# Fitting a nanobody to a bacterial Mth938-like protein

How can a binder cover a nonpolar surface while accommodating the charges and backbone groups around it? Burying hydrocarbon is generally favorable, but a polar group that loses its water needs a new partner. This site on a bacterial Mth938-like domain-containing protein mixes both chemistries, with helical alanines and leucines lying beside charged side chains and a glycine-containing turn.

Target sequence: MRTFAVDFDGRIPVDSYGEGGFRVKGAVHAGPLGLVPEGVVAWAGLPDLTPFLERATAFDVLLVGAGSSMGPMPEGFAAARSAIEALGVGVEIMATPSACRTYNVLLGEGRRVAAALMPI

Starting nanobody (VHH): QVQLQESGGGLVQPGGSLRLSCAASGFTVSEDDMSWVRQAPGEGREWVSVIVAEDDVAYYVDSVKGRFTIARDNVKNTLYLLMDSLKSDDTAVYYCAKRKGKVGRKRELYWGQGTQVTVSS

Here is the predicted structure of the unmutated complex.
Amino acid sequence: MRTFAVDFDGRIPVDSYGEGGFRVKGAVHAGPLGLVPEGVVAWAGLPDLTPFLERATAFDVLLVGAGSSMGPMPEGFAAARSAIEALGVGVEIMATPSACRTYNVLLGEGRRVAAALMPI
Amino acid sequence: QVQLQESGGGLVQPGGSLRLSCAASGFTVSEDDMSWVRQAPGEGREWVSVIVAEDDVAYYVDSVKGRFTIARDNVKNTLYLLMDSLKSDDTAVYYCAKRKGKVGRKRELYWGQGTQVTVSS
Repeated sequence: MRTFAVDFDGRIPVDSYGEGGFRVKGAVHAGPLGLVPEGVVAWAGLPDLTPFLERATAFDVLLVGAGSSMGPMPEGFAAARSAIEALGVGVEIMATPSACRTYNVLLGEGRRVAAALMPI
Repeated sequence: QVQLQESGGGLVQPGGSLRLSCAASGFTVSEDDMSWVRQAPGEGREWVSVIVAEDDVAYYVDSVKGRFTIARDNVKNTLYLLMDSLKSDDTAVYYCAKRKGKVGRKRELYWGQGTQVTVSS
């Protein structure tokens, strides 16, 4: 396995989260946050997965941070998830704090990962 | 064994129409999620359309929405992409695709050989 000494130009980790937003590369983003390999993408939040579906050939796994709790997913989510999975992308749903941690871990491992994060 | 074979591509003028076919064997197209993906010269692959088996719902990338239609023929075990109002930006090799097994953190798909679509005046 190759160790990356410095590779922060191609990495966009989540720095922090809370108070209805996220910090990424020093910038604060209010509301839902979308992360794909090309960068931050505008995203209206669940159940919409359109920005991720549009870019699904660029990543192999989508992490969905569903907020502070794992209640029932909004209507429409299952269909959008199925479309993304049909393109060969794994979709993993978890609470937003867990999604941020997992995203950073996978990003640090050099994986092609995207994140659809609801705020808490 | 899963095999996918695309056909129906060709040279067409802007505004024209084409129907792409994907003949499938080794599985039943109506029972699996299927997709069309394209690759323009010098670009990465871009998905075009997906049809989800569970509820037969189709999805399209915004650039083709309203112009392209994905459809299945269970008798012929064939996936189609009906392409109308073609634009020069639609020039690409078109592939049909099917997922291998369960999804995980690694992407694994079956692909066909592709069929070339060229939209040029």

Numbering runs sequentially along each chain, without an antibody scheme. Initially, the binder's framework and CDR2 loop cover target Leu53, Ala83 and Leu87, while CDR3 reaches toward Asp60, Val61 and Glu92. All structures and outcomes are computed rather than measured: each candidate ranks by how a structure prediction model rates its interface.

## 1. Leu109Arg

Leu109Arg, in CDR3, ranks far lower than the starting design. The leucine rests against target Leu87, whereas the arginine variant cannot be placed reliably. A charge probably suits this nonpolar contact poorly, and the start remains the working design.

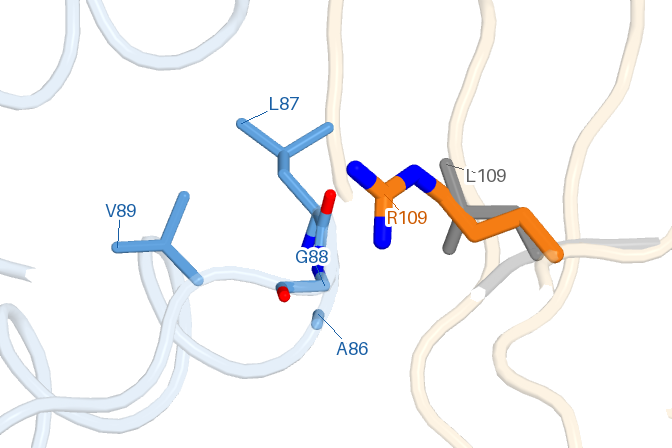
Leu109Arg is overlaid on the earlier pose, with the old side chain gray, the new one orange and target residues, including Leu87 and Gly88, blue. These views use one predicted model apiece and draw its polar contacts as dashes; some don't hold up in repeat predictions, and the text doesn't count them.

## 2. Arg107Asn

The CDR3 edit Arg107Asn ranks higher and gives a new working design. Arginine forms a salt bridge with target Asp60 and hydrogen bonds to the target backbone, but lies near the target's positive Arg112. Asparagine pairs backbone to backbone with target Gly88 and bonds to the backbone of Val89. Elsewhere, binder Tyr59 gains a hydrogen bond to the backbone of target Ala80. A closer fit to the turn and less repulsion may outweigh the lost bridge.

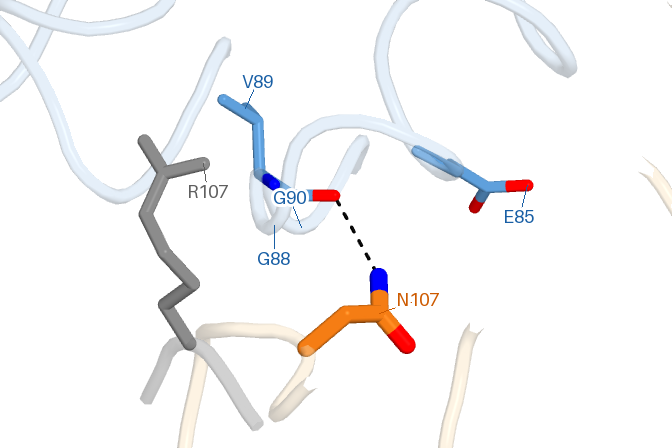
Arg107Asn appears beside target Gly88 and Val89, with the old binder overlaid on the new pose.

## 3. Asp33Lys/Arg105Lys

Asp33Lys/Arg105Lys ranks far lower and is dropped. In CDR1, Asp33 only grazes target Ser82 and Ala86. In CDR3, Arg105 lies against target Val61 and Leu106 and forms a salt bridge with Glu92. The variant has no dependable modelled arrangement, and neither lysine can be blamed individually.

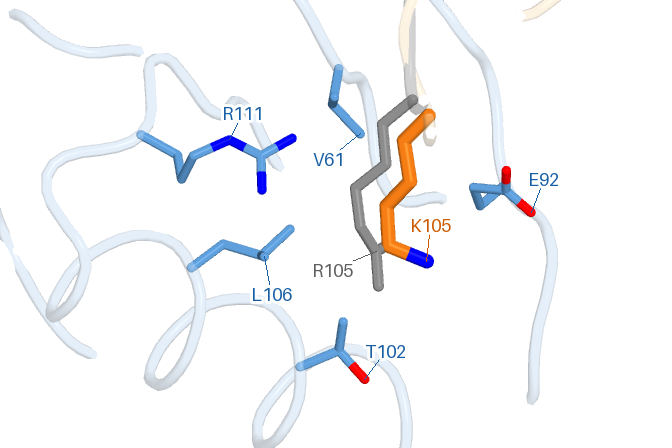
Arg105Lys is shown with target Val61, Glu92 and Leu106.

## 4. Asp33Thr/Ser35Gly

With Asp33Thr/Ser35Gly in CDR1, the candidate ranks lower. Threonine sits more firmly against target Ser82 and Ala86, but glycine gives up serine's light touch on Ala86 and Leu87. Binder Val52 also leaves target Ser82 and Ala83, and binder Tyr59 loses its hydrogen bond. These CDR2 losses may exceed the local gain.

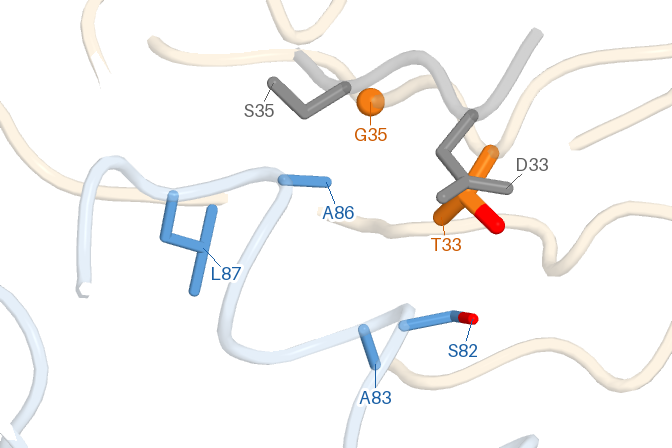
Asp33Thr/Ser35Gly is drawn near target Ser82, Ala86 and Leu87.

## 5. Arg99Trp/Arg105Lys

The CDR3 pair Arg99Trp/Arg105Lys ranks far lower. The original arginines form salt bridges with target Glu85 and Glu92, respectively. Tryptophan adds bulk and cannot supply a positive charge, but with two edits and no reliable placement of the binder, the cause stays uncertain.

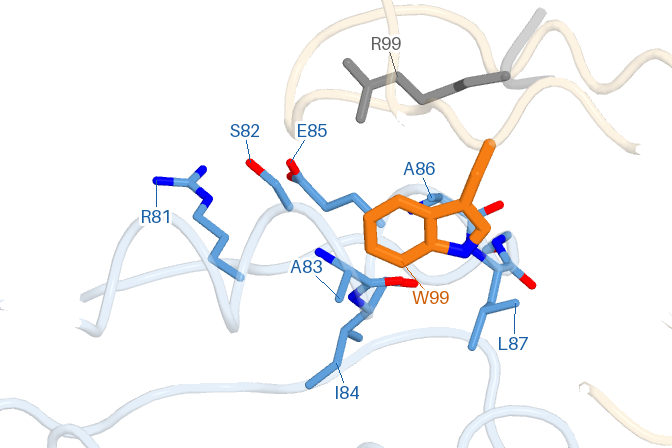
Arg99Trp is superimposed on the earlier pose near target Glu85 and Ala86.

## 6. Arg105Leu

Arg105Leu ranks about level with the working design and is not adopted. Leucine preserves contact with target Val61 and Leu106 and removes a positive charge near target Arg111. Binder Lys102 takes over the salt bridge to target Glu92. Position 105 therefore seems to need arginine's hydrocarbon stem more than its charge.

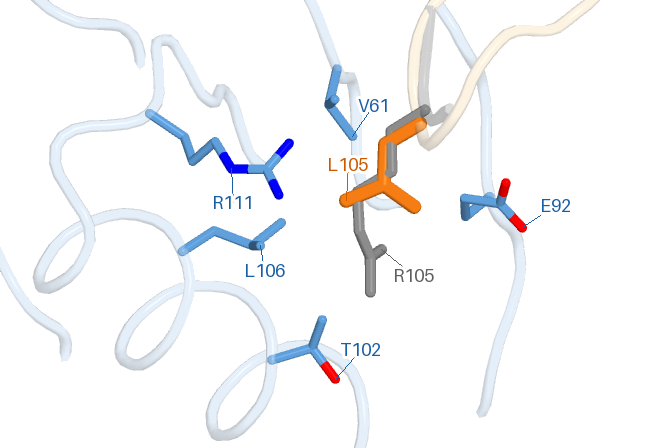
Arg105Leu sits among target Val61, Glu92, Leu106 and Arg111.

## 7. Tyr59Ile

In CDR2, Tyr59Ile ranks far lower. Tyrosine spans target Leu53, Ala79 and Ala83 and hydrogen bonds to the backbone of Ala80. Isoleucine reaches only Ala79, and binder Val52 loses target Ala83. Being nonpolar is apparently insufficient here without the ring's reach and its polar tip.

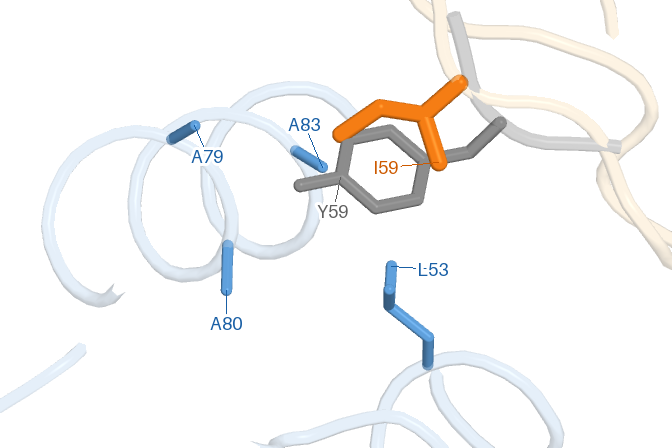
Tyr59Ile faces target Leu53, Ala79, Ala80 and Ala83.

## 8. Val52Thr/Asn107Arg

Val52Thr/Asn107Arg also ranks far lower. In CDR2, valine covers target Ala79, Ser82 and Ala83, while the similarly sized but polar threonine makes no lasting contact. Arginine still touches target Gly88 but lacks asparagine's hydrogen bonds. Binder Val50 and Tyr59 lose contacts too, so either edit or both could be responsible.

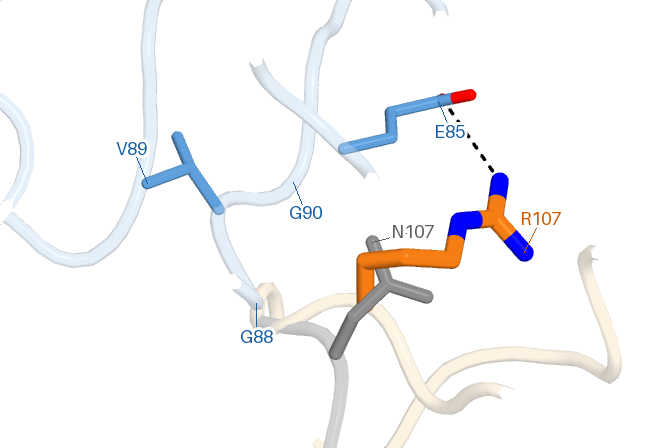
Asn107Arg is shown beside target Gly88 and Val89.

## 9. Arg105Asn

The candidate carrying Arg105Asn ranks lower. Asparagine keeps contact with target Val61 and adds hydrogen bonds to Arg111 and the backbone of Gly90, while binder Lys102 again pairs with target Glu92. Unlike arginine and leucine, however, it misses target Leu106. That nonpolar contact may be worth more than the added bonds.

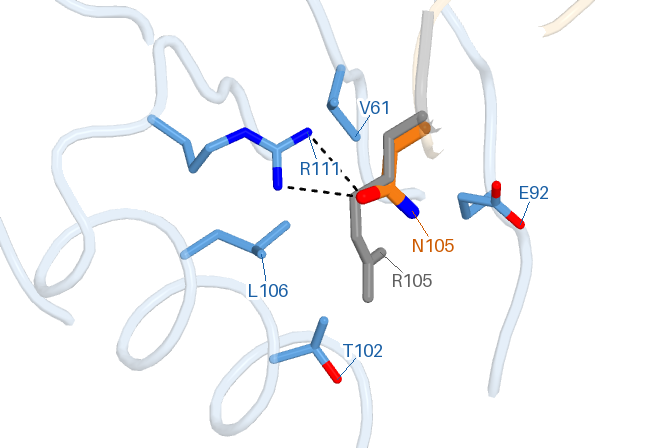
Arg105Asn appears with target Val61, Leu106 and Arg111.

## 10. Gly104Phe/Arg105Glu

Together, the CDR3 edits Gly104Phe/Arg105Glu rank far lower. Where glycine has no steady partner, phenylalanine meets target Leu63, Glu92, Met94 and Thr102. Glutamate, though, only brushes the target and loses arginine's salt bridge. The binder shifts, and its framework Trp47 leaves target Leu53 and Leu87. New contacts seem to come at the expense of established ones.

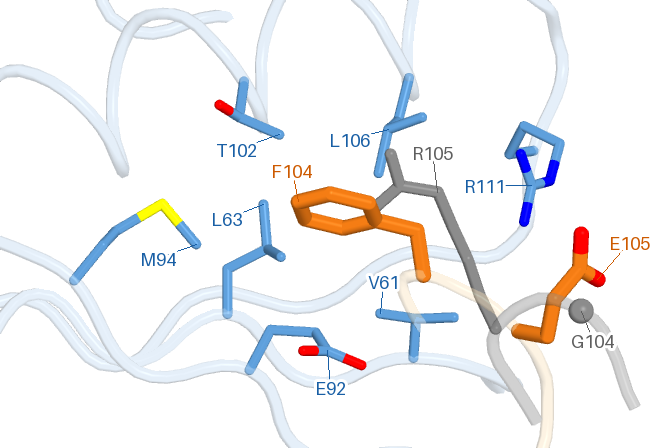
Gly104Phe/Arg105Glu is drawn with target Val61, Leu63, Glu92 and Met94.

## 11. Arg105Leu/Asn107Trp

Arg105Leu/Asn107Trp ranks higher, and both edits enter the working design. Leucine retains target Val61 and Leu106. Tryptophan keeps the backbone pairing with target Gly88 and, though the Val89 bond goes, lies against Glu85 and hydrogen bonds to it. Binder Lys102 and Lys106 gain salt bridges to target Glu92 and Asp60, respectively. Since Arg105Leu alone changes little, tryptophan probably drives the gain, although the edits may cooperate.

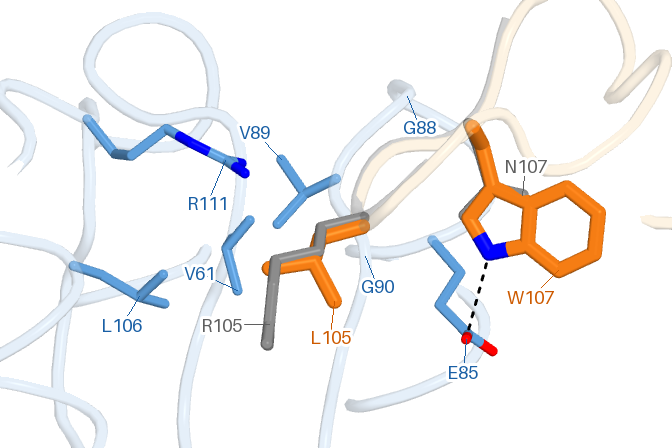
Arg105Leu/Asn107Trp is shown against target Val61, Glu85, Gly88 and Leu106.

## 12. Val52Thr/Leu105Pro

Against this new working design, Val52Thr/Leu105Pro ranks far lower. Threonine only skims target Ala79, Ser82 and Ala83, which valine covers. Proline touches target Val61 and Arg111 but loses Glu92 and Leu106, and may constrain the loop. Looser packing at either position could explain the fall.

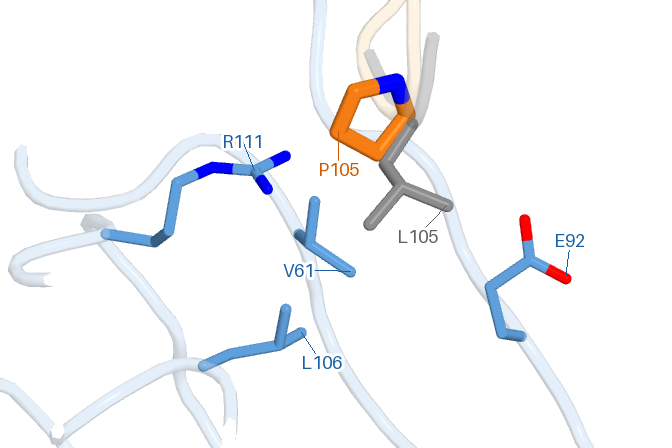
Leu105Pro lies near target Val61, Leu106 and Arg111.

## 13. Val50Ile/Asp55Gly

The CDR2 pair Val50Ile/Asp55Gly ranks higher and is carried forward. Isoleucine meets the same target residues as valine, Ala83 and Leu87, while glycine drops aspartate's faint contact with Ala79. Better filling or a freer loop might help, but the contacts do not explain the gain or separate the edits.

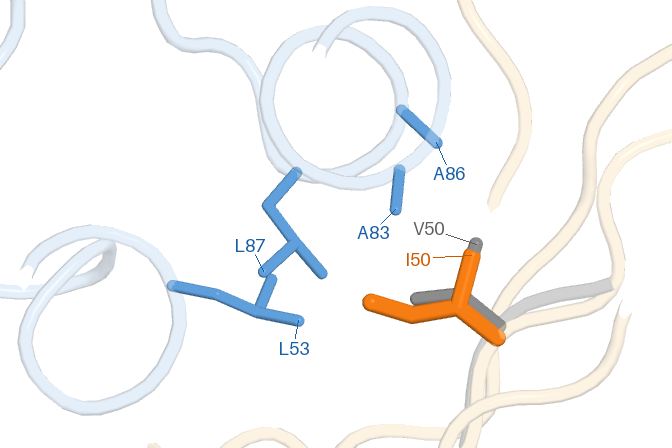
Val50Ile appears beside target Ala83 and Leu87.

## 14. Trp107Arg

Trp107Arg ranks far lower. Arginine makes a salt bridge with target Glu85 and touches Gly88 and Val89, yet the backbone pairing with Gly88 disappears. Both asparagine and tryptophan support that pairing, which suggests that it matters more here than complementary charge.

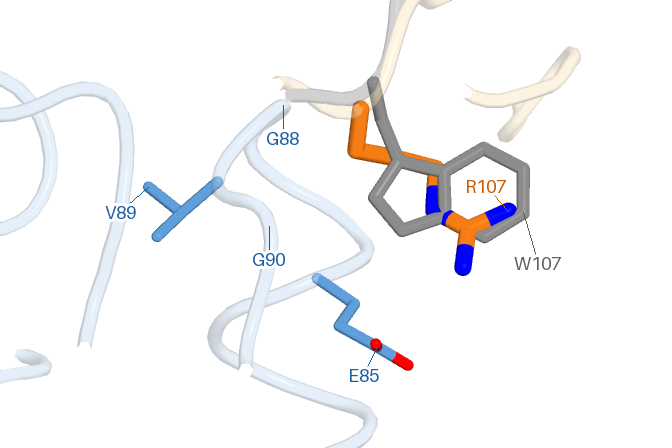
Trp107Arg is drawn with target Glu85, Gly88 and Val89.

## 15. Lys106Tyr/Leu109Glu

With Lys106Tyr/Leu109Glu in CDR3, the candidate ranks far lower. Position 106 still meets target Asp60, and position 109 still meets Leu87 and Gly88, but binder Tyr59 loses its hydrogen bond. Removing a positive charge beside an aspartate and placing a negative one against a leucine are both plausible costs.

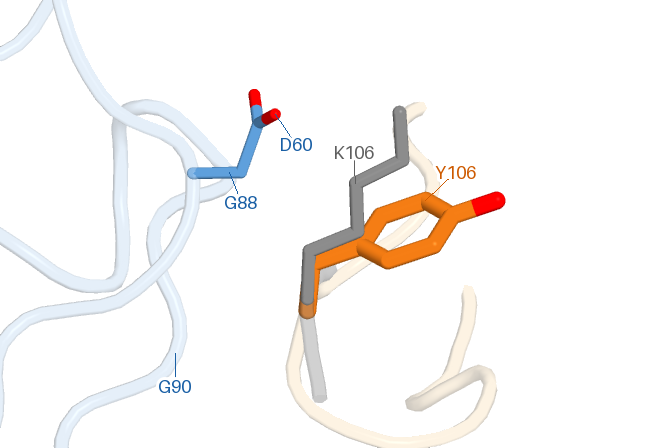
Lys106Tyr is shown near target Asp60, Gly88 and Gly90.

## What the predictions favor

Candidate 13 is the best overall, carrying Val50Ile/Asp55Gly/Arg105Leu/Arg107Trp relative to the start. It ranks far higher than the starting design, and its interface is predicted with confidence.

Final sequence: QVQLQESGGGLVQPGGSLRLSCAASGFTVSEDDMSWVRQAPGEGREWVSIIVAEGDVAYYVDSVKGRFTIARDNVKNTLYLLMDSLKSDDTAVYYCAKRKGKVGLKWELYWGQGTQVTVSS

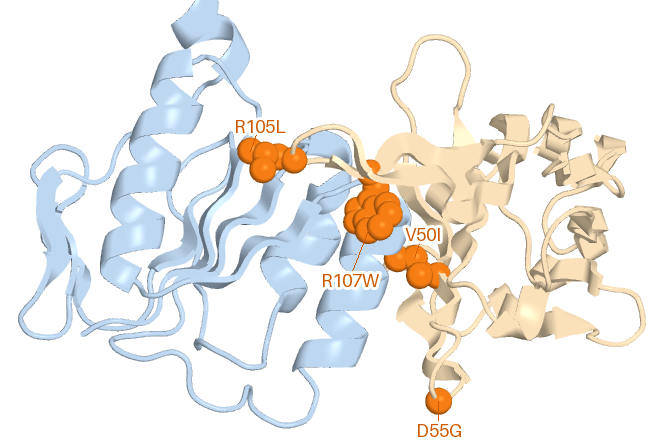
The final complex shows the target in pale blue and the binder in pale orange, with side chains changed from the start as orange spheres.

The predictions favor nonpolar cover for the target's helical patch around Leu53, Ala83 and Leu87. Binder Trp47, Ile50, Val52 and Leu109 provide it, alongside Tyr59, which also bonds to the target backbone.

In CDR3, they favor enough hydrocarbon at position 105 to reach both target Val61 and Leu106. Position 107 does best with a neutral residue, especially tryptophan, that supports backbone pairing with target Gly88. Around these, binder Arg99, Lys102 and Lys106 offer positive charges to target Glu85, Glu92 and Asp60.

The predictions argue against arginine at binder position 107 or 109, isoleucine at 59 and a short polar side chain at 105. Threonine at 52, bulk at 104, proline at 105 and glutamate at 109 also look risky, though each appears only alongside another edit.